# Side-chain changes in a minibinder against MobB

The target is the bacterial mobilization protein MobB.

Target sequence: MDSQDRKPHTVRVRLTTAQLTDLRNQAQAANKSMSELIRLRATHQAVISHADDSTAQRIDQLGRLLKHLYPKDKGWASGDDRRRWWQLVEELRRTAAMLRRTP

Starting binder sequence: DRKKRRRRKLRIMLRMMMRIIRFIRSLLLSGGDLPSSTRKLLLRVLEFMIKFVKRAKEFLEEEEEEDEEDEEEDEEEEKKKQ

A model of the two together, with the target as the first chain:
Amino acid sequence: MDSQDRKPHTVRVRLTTAQLTDLRNQAQAANKSMSELIRLRATHQAVISHADDSTAQRIDQLGRLLKHLYPKDKGWASGDDRRRWWQLVEELRRTAAMLRRTP
Amino acid sequence: DRKKRRRRKLRIMLRMMMRIIRFIRSLLLSGGDLPSSTRKLLLRVLEFMIKFVKRAKEFLEEEEEEDEEDEEEDEEEEKKKQ
Repeated sequence: MDSQDRKPHTVRVRLTTAQLTDLRNQAQAANKSMSELIRLRATHQAVISHADDSTAQRIDQLGRLLKHLYPKDKGWASGDDRRRWWQLVEELRRTAAMLRRTP
Repeated sequence: DRKKRRRRKLRIMLRMMMRIIRFIRSLLLSGGDLPSSTRKLLLRVLEFMIKFVKRAKEFLEEEEEEDEEDEEEDEEEEKKKQ
């Protein structure tokens, strides 16, 4: 038997009745076993413990893209549009920094 | 040549803005854990980008109409010189 069945480890956790019911309902809605759902959520949440960094990087990238597209040609962008554009860039940068500070 | 180069840059900018709109929608759809203030900011950016794309398209159409008027005027002057 190939030992690379990829699930050689077992972890036990204690759950309240409400938590167990919630997990069972989620598994049924997703058409997955309890074990598969727990595995996906646990590994997804482990990656998501860095999700604020990933989300912060994507928001920071959005801010940099908007800054790059900043309209210098006044023919189609009013002064108000340009001011609002810059405000959004700054808010995105600040938001990305705030998300990274929430460890 | 100068007008042509400006219109090309504007079309590229429109393409990039459409990519940004799709990027924001992806963040909103996949970001169920986003703080409420962050979600509201992304919605404001999305709305602004959609309005801005509309303005840029209208401006591009206006420039094309102006070029057509200039060409008609030049032809009229050449006929009068004959």

All structures and effects on binding described here are computed, not measured.

## The binder helices and target residues R58, L88 and L92

In step 1, the binder changes R6→A + L27→Y + L41→F are predicted to weaken binding. Originally, R6 forms a salt bridge with target D73, L27 rests against target R58, and L41 fits against target E91, L92 and T95. Alanine cannot keep the bridge and the rings may crowd their sites, but the variant has no reliable pose to confirm either explanation.

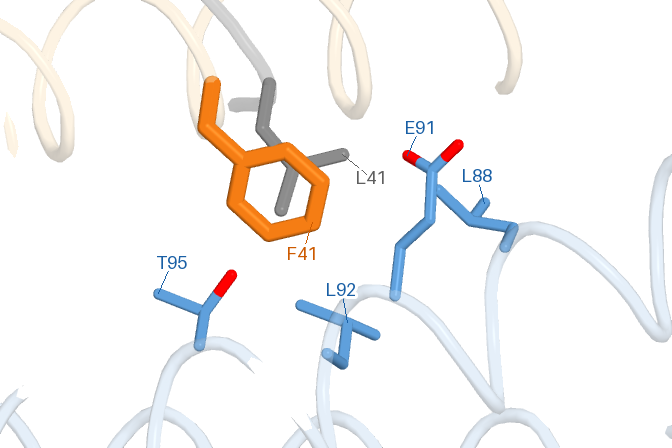
L41→F beside target L88, E91, L92 and T95, with the old side chain gray, the new one orange and target residues blue. In every panel, a dashed line is a polar contact in that particular model; the text counts only contacts that most of the models share.

Step 2, I20→Y + F48→K, is also predicted to bind worse. I20 in helix 1 lies against target L66 and L69, and F48 in helix 2 against target R84, W85 and L88. Tyrosine could be too bulky, and lysine could repel R84, though the variant's placement is uncertain.

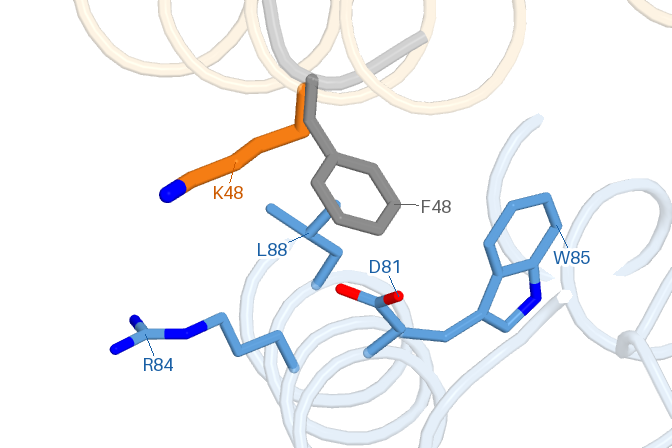
F48→K with target D81, R84, W85 and L88.

In step 3, F48→E leaves predicted affinity about the same. Attraction to target R84 might offset the lost aromatic packing, but no dependable pose emerges. The starting design remains the parent sequence.

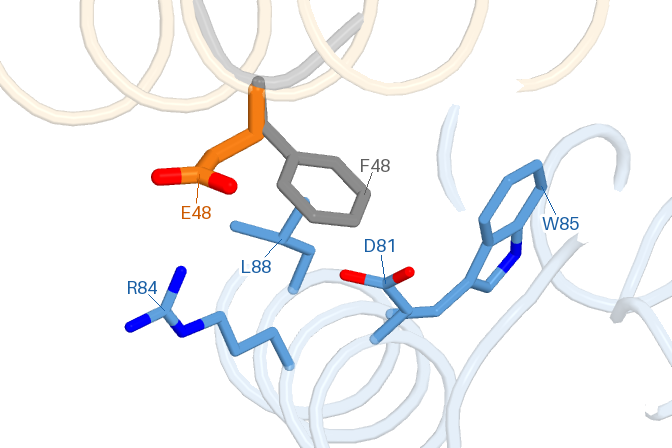
F48→E with target D81, R84, W85 and L88.

Predicted affinity is lower with R6→D + V45→W in step 4. Aspartate puts a like charge where arginine pairs with target D73, and tryptophan needs far more room than valine occupies against target L88 and L92. Either could be responsible, and the new contacts are unresolved.

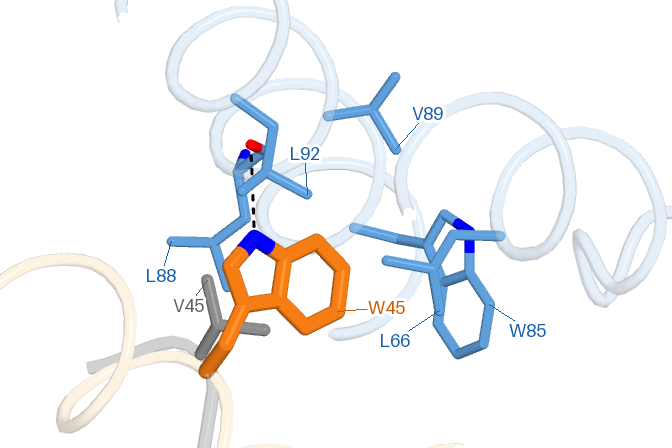
V45→W with target L66, W85, L88, V89 and L92.

Step 5, L27→E, is predicted to strengthen binding. A salt bridge replaces leucine's nonpolar contact with target R58, and binder L42 gains contact with target I59. The charge pairing plausibly contributes, and E27 enters the parent sequence.

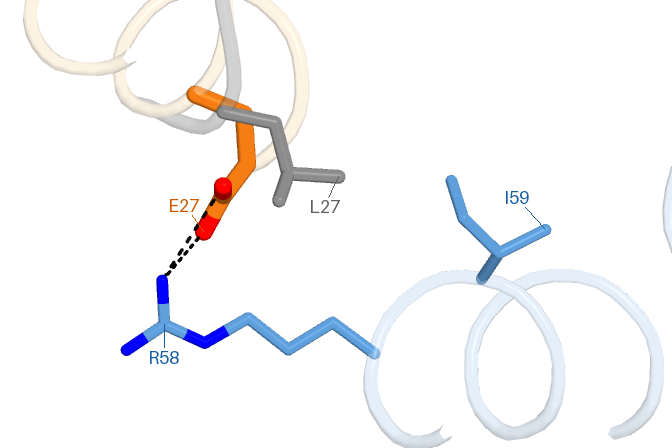
L27→E with target R58 and I59.

## Helix 2 along the target's last helix

In step 6, L41→R + L42→E + F48→M is predicted to weaken binding greatly. Charges replace the leucines facing target I59, L92 and T95, and the ring against target W85 and L88 disappears. Burying charge on this largely nonpolar surface is a likely cost, although the model cannot place the variant with confidence.

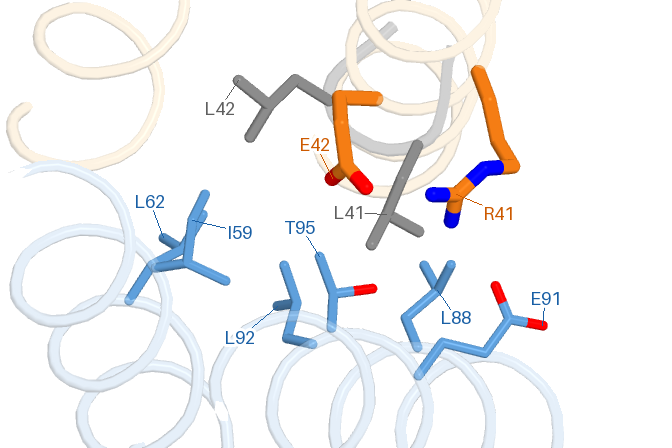
L41→R + L42→E, with the variant laid onto the earlier design's pose, near target I59, L62, L88, E91, L92 and T95.

The step 7 pair, L41→H + R55→K, is predicted to be harmful. Polar histidine may suit target L92 less well than leucine does, whereas lysine retains the charge that pairs with target D81. The resulting pose is too uncertain to interpret.

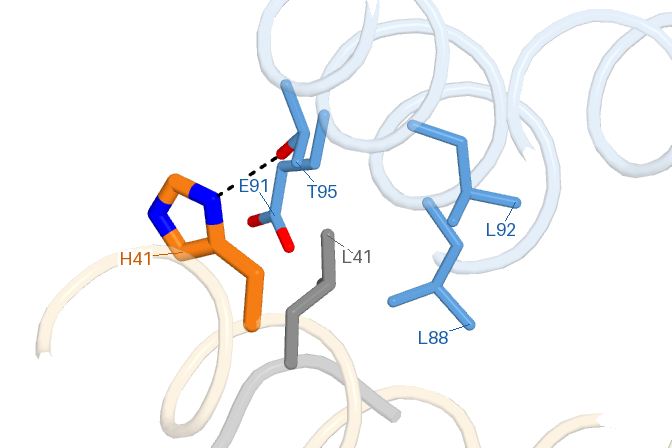
L41→H with target L88, E91, L92 and T95.

Step 8 makes R55→K alone, which is predicted to be harmless. Lysine preserves the salt bridge to target D81, suggesting that L41→H causes the loss in step 7. The parent sequence keeps R55.

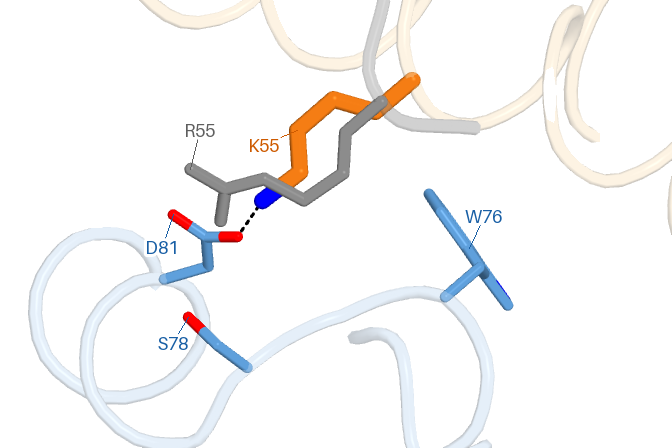
R55→K with target W76, S78 and D81.

## The surface around target R58 and I59

In step 9, F23→Y + E27→I is predicted to boost binding. F23 only grazes target R58 and L62, while tyrosine packs against both and hydrogen-bonds to the R58 backbone. I27 trades the salt bridge for packing on R58. Binder S30 also gains a hydrogen bond to R58, and binder I20 reaches target L65. Both changes are kept; their separate effects are unknown, but the bridge is evidently dispensable here.

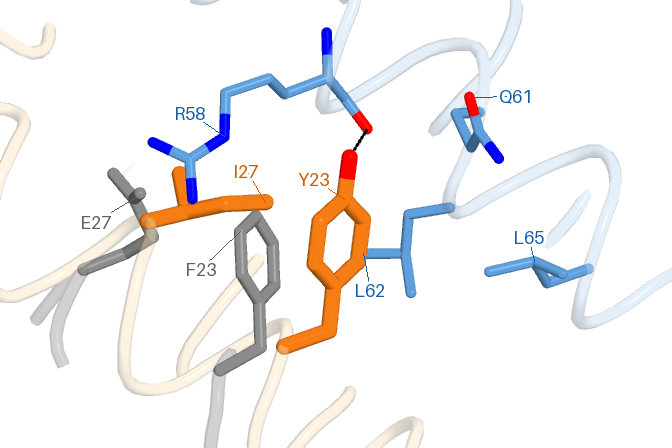
F23→Y + E27→I with target R58, Q61, L62 and L65.

Predicted affinity is higher with T38→A in step 10. Threonine in helix 2 rests on target T95, whereas alanine only brushes target I59 and T95. The contacts do not explain the gain, though alanine's preference for helices may contribute. A38 is carried forward.

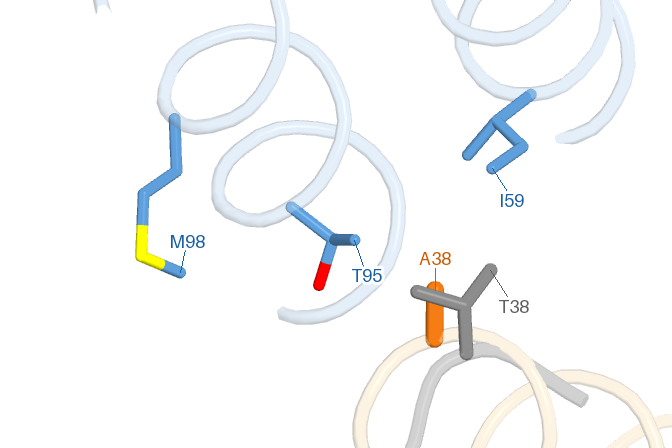
T38→A with target I59, T95 and M98.

## Around the target's W76 loop and its flanking helices

Step 11, F48→Y + A56→L, is predicted to bind better. Y48 keeps contact with target R84 and L88 but not W85. Leucine reaches target W76, where alanine has no stable contact, plausibly adding nonpolar burial. Elsewhere, binder L10 meets target D73 and binder Y23 hydrogen-bonds to target Q61, while binder F52 loses target P71 and A77. Both changes join the parent sequence.

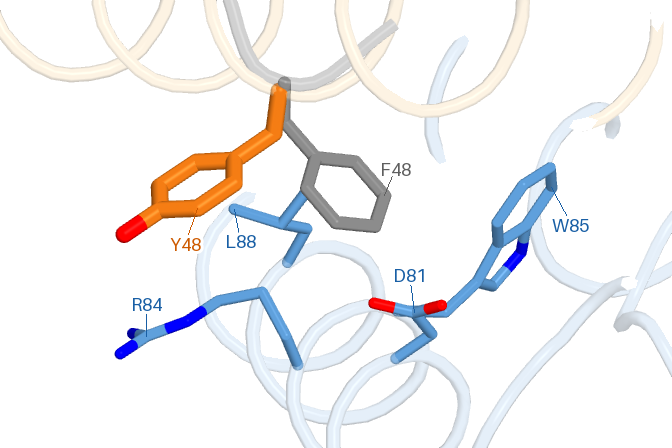
F48→Y with target D81, R84, W85 and L88.

In step 12, I20→M + I24→Y + F59→N is predicted to diminish binding sharply. The isoleucines cover target L62, L65, L66 and L69, and F59 lies against target G75 and W76. The replacements reshape the first patch and put a small polar group at the second. With no trustworthy pose, the loss cannot be assigned.

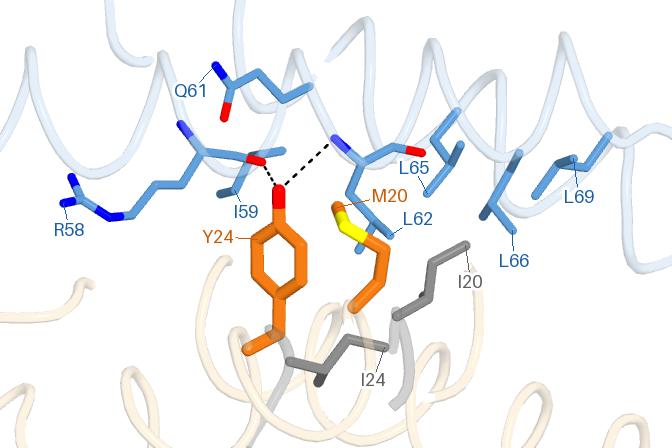
I20→M + I24→Y with target R58, I59, Q61, L62, L65, L66 and L69.

Predicted affinity is much lower with Y48→W + F59→V in step 13. W48 adds contact with target D81, but V59 touches target W76 without reaching G75. Binder L10, M13 and Y23 lose their links to target D73, P71 and Q61, respectively, suggesting a disturbance beyond the changed sites.

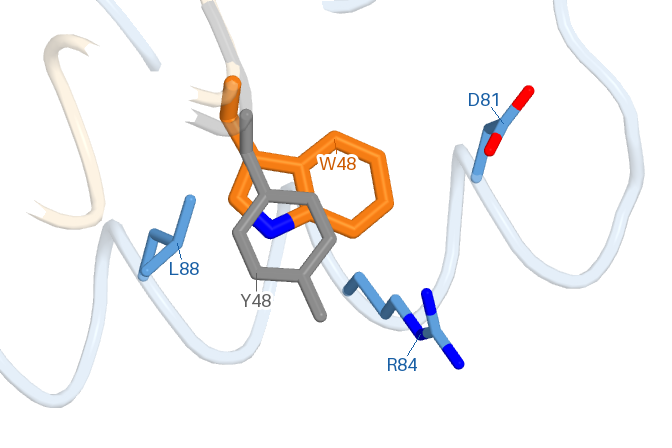
Y48→W with target D81, R84 and L88.

Step 14, M13→L, has little predicted effect. Leucine in helix 1 keeps target L69 and W76 but gives up P71 and W85, so methionine's extra reach appears unnecessary by itself. M13 stays.

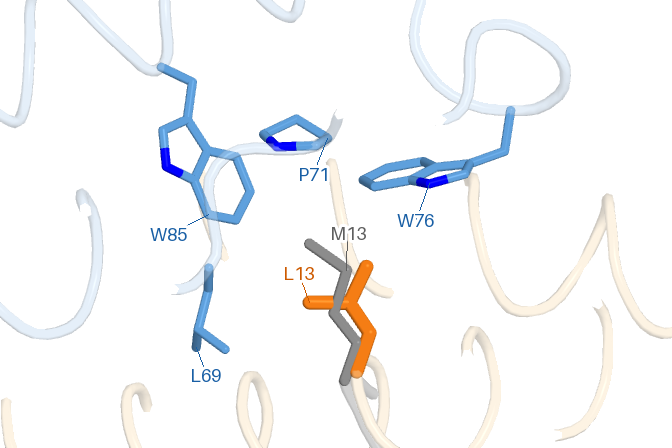
M13→L with target L69, P71, W76 and W85.

In step 15, F59→M is predicted to be very harmful. Methionine retains target W76 but loses G75. Binder R6 loses its salt bridge and L10 its packing with target D73, and binder M13 leaves target P71. New contacts, including a hydrogen bond from binder R55 to the target W76 backbone, do not compensate. The flat phenyl ring may help seat this whole loop against the binder.

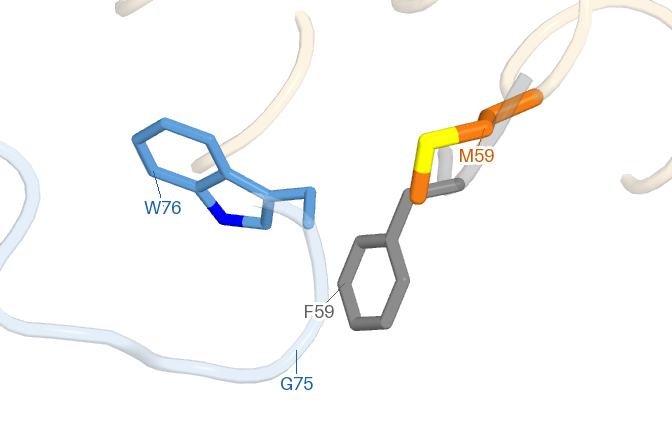
F59→M with target G75 and W76.

## The binder's connecting loop

Step 16, I27→N + L34→R, is predicted to bind far worse. Asparagine loses isoleucine's hold on target R58. L34 in the loop only skims target T55, whereas arginine forms a salt bridge with target D52, hydrogen-bonds to the target backbone at M98, L99 and R101, and touches P103. These contacts belong to a different pose, so they do not simply add to the existing interface.

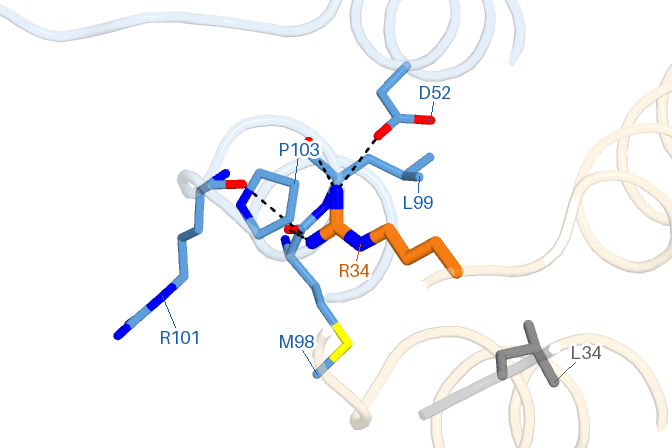
L34→R, with the old binder laid onto the new pose, near target D52, M98, L99, R101 and P103.

## Target tryptophans W76 and W85

In step 17, M17→I + F59→L is predicted to weaken binding substantially. M17 in helix 1 reaches both target tryptophans, but isoleucine only grazes W76. L59 keeps target W76 and misses G75, and the links from binder L10, M13 and Y23 to target D73, P71 and Q61 disappear. This resembles the earlier F59 replacements, although M17→I may contribute.

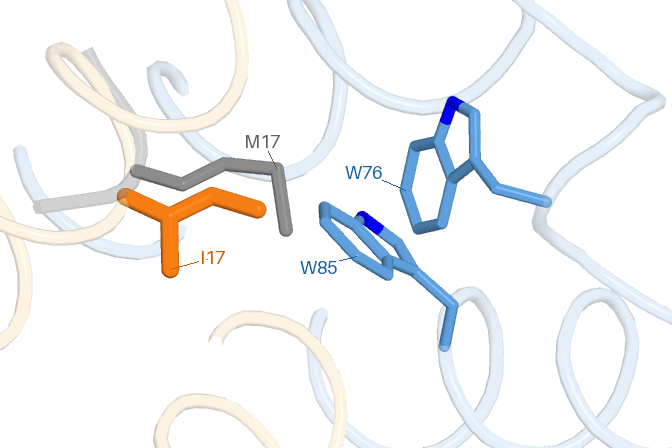
M17→I with target W76 and W85.

Step 18, V45→T + F52→M + R55→K, is predicted to strengthen binding. T45 touches target L88 and L92 more lightly than valine. M52 keeps phenylalanine's contacts with target W76, D81 and W85 but not R84, and K55 preserves the D81 salt bridge. Binder Y48 gains a hydrogen bond to the target D81 backbone, while binder Y23 exchanges its hydrogen bond to target Q61 for packing on Q61 and L65. Flexible methionine may let neighbors settle, but no change is isolated in this background. All three are kept.

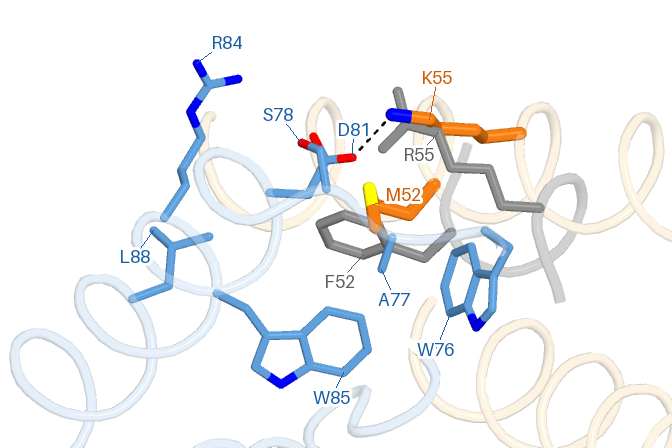
F52→M + R55→K with target W76, A77, S78, D81, R84, W85 and L88.

## The complete interface

The step 18 design is the best overall, with a confidently modelled interface and much higher predicted affinity than the start. It carries F23→Y + L27→I + T38→A + V45→T + F48→Y + F52→M + R55→K + A56→L.

Final binder sequence: DRKKRRRRKLRIMLRMMMRIIRYIRSILLSGGDLPSSARKLLLRTLEYMIKMVKKLKEFLEEEEEEDEEDEEEDEEEEKKKQ

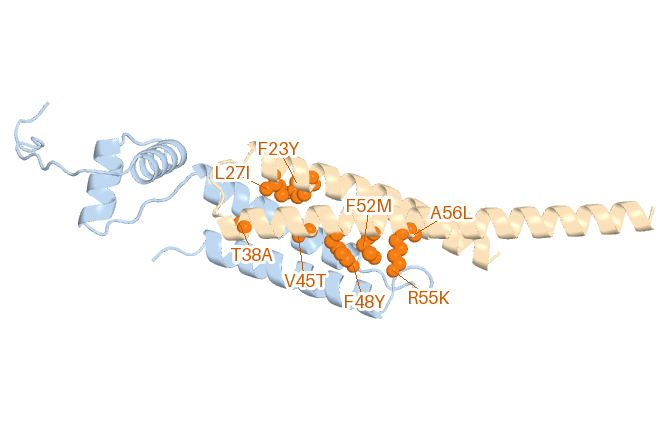
The final complex, with the target pale blue, the binder pale orange and side chains that differ from the start as orange spheres.

The predictions favor nonpolar coverage of target W76 and W85, supplied by binder L10, M13, M17, M49, M52, L56 and F59. Phenylalanine at binder position 59 is the clearest preference, since every variant replacing it is predicted to bind far worse. Aliphatic side chains at binder positions 20, 24, 41 and 42 suit the target's leucine-rich helices and I59.

The favored design also has tyrosines at binder positions 23 and 48, combining packing with hydrogen bonds to the target backbone, and a small alanine at 38. Binder position 27 accommodates glutamate or, alongside Y23, isoleucine against target R58. Positive residues at binder positions 6, 44 and 55 pair with target D73, E91 and D81, with arginine or lysine serving at 55.

The predictions argue against replacing F59 and, less firmly because the changes come in combinations, against rings at binder positions 20, 24, 41 and 45, charge at 41 and 42, or loss of R6.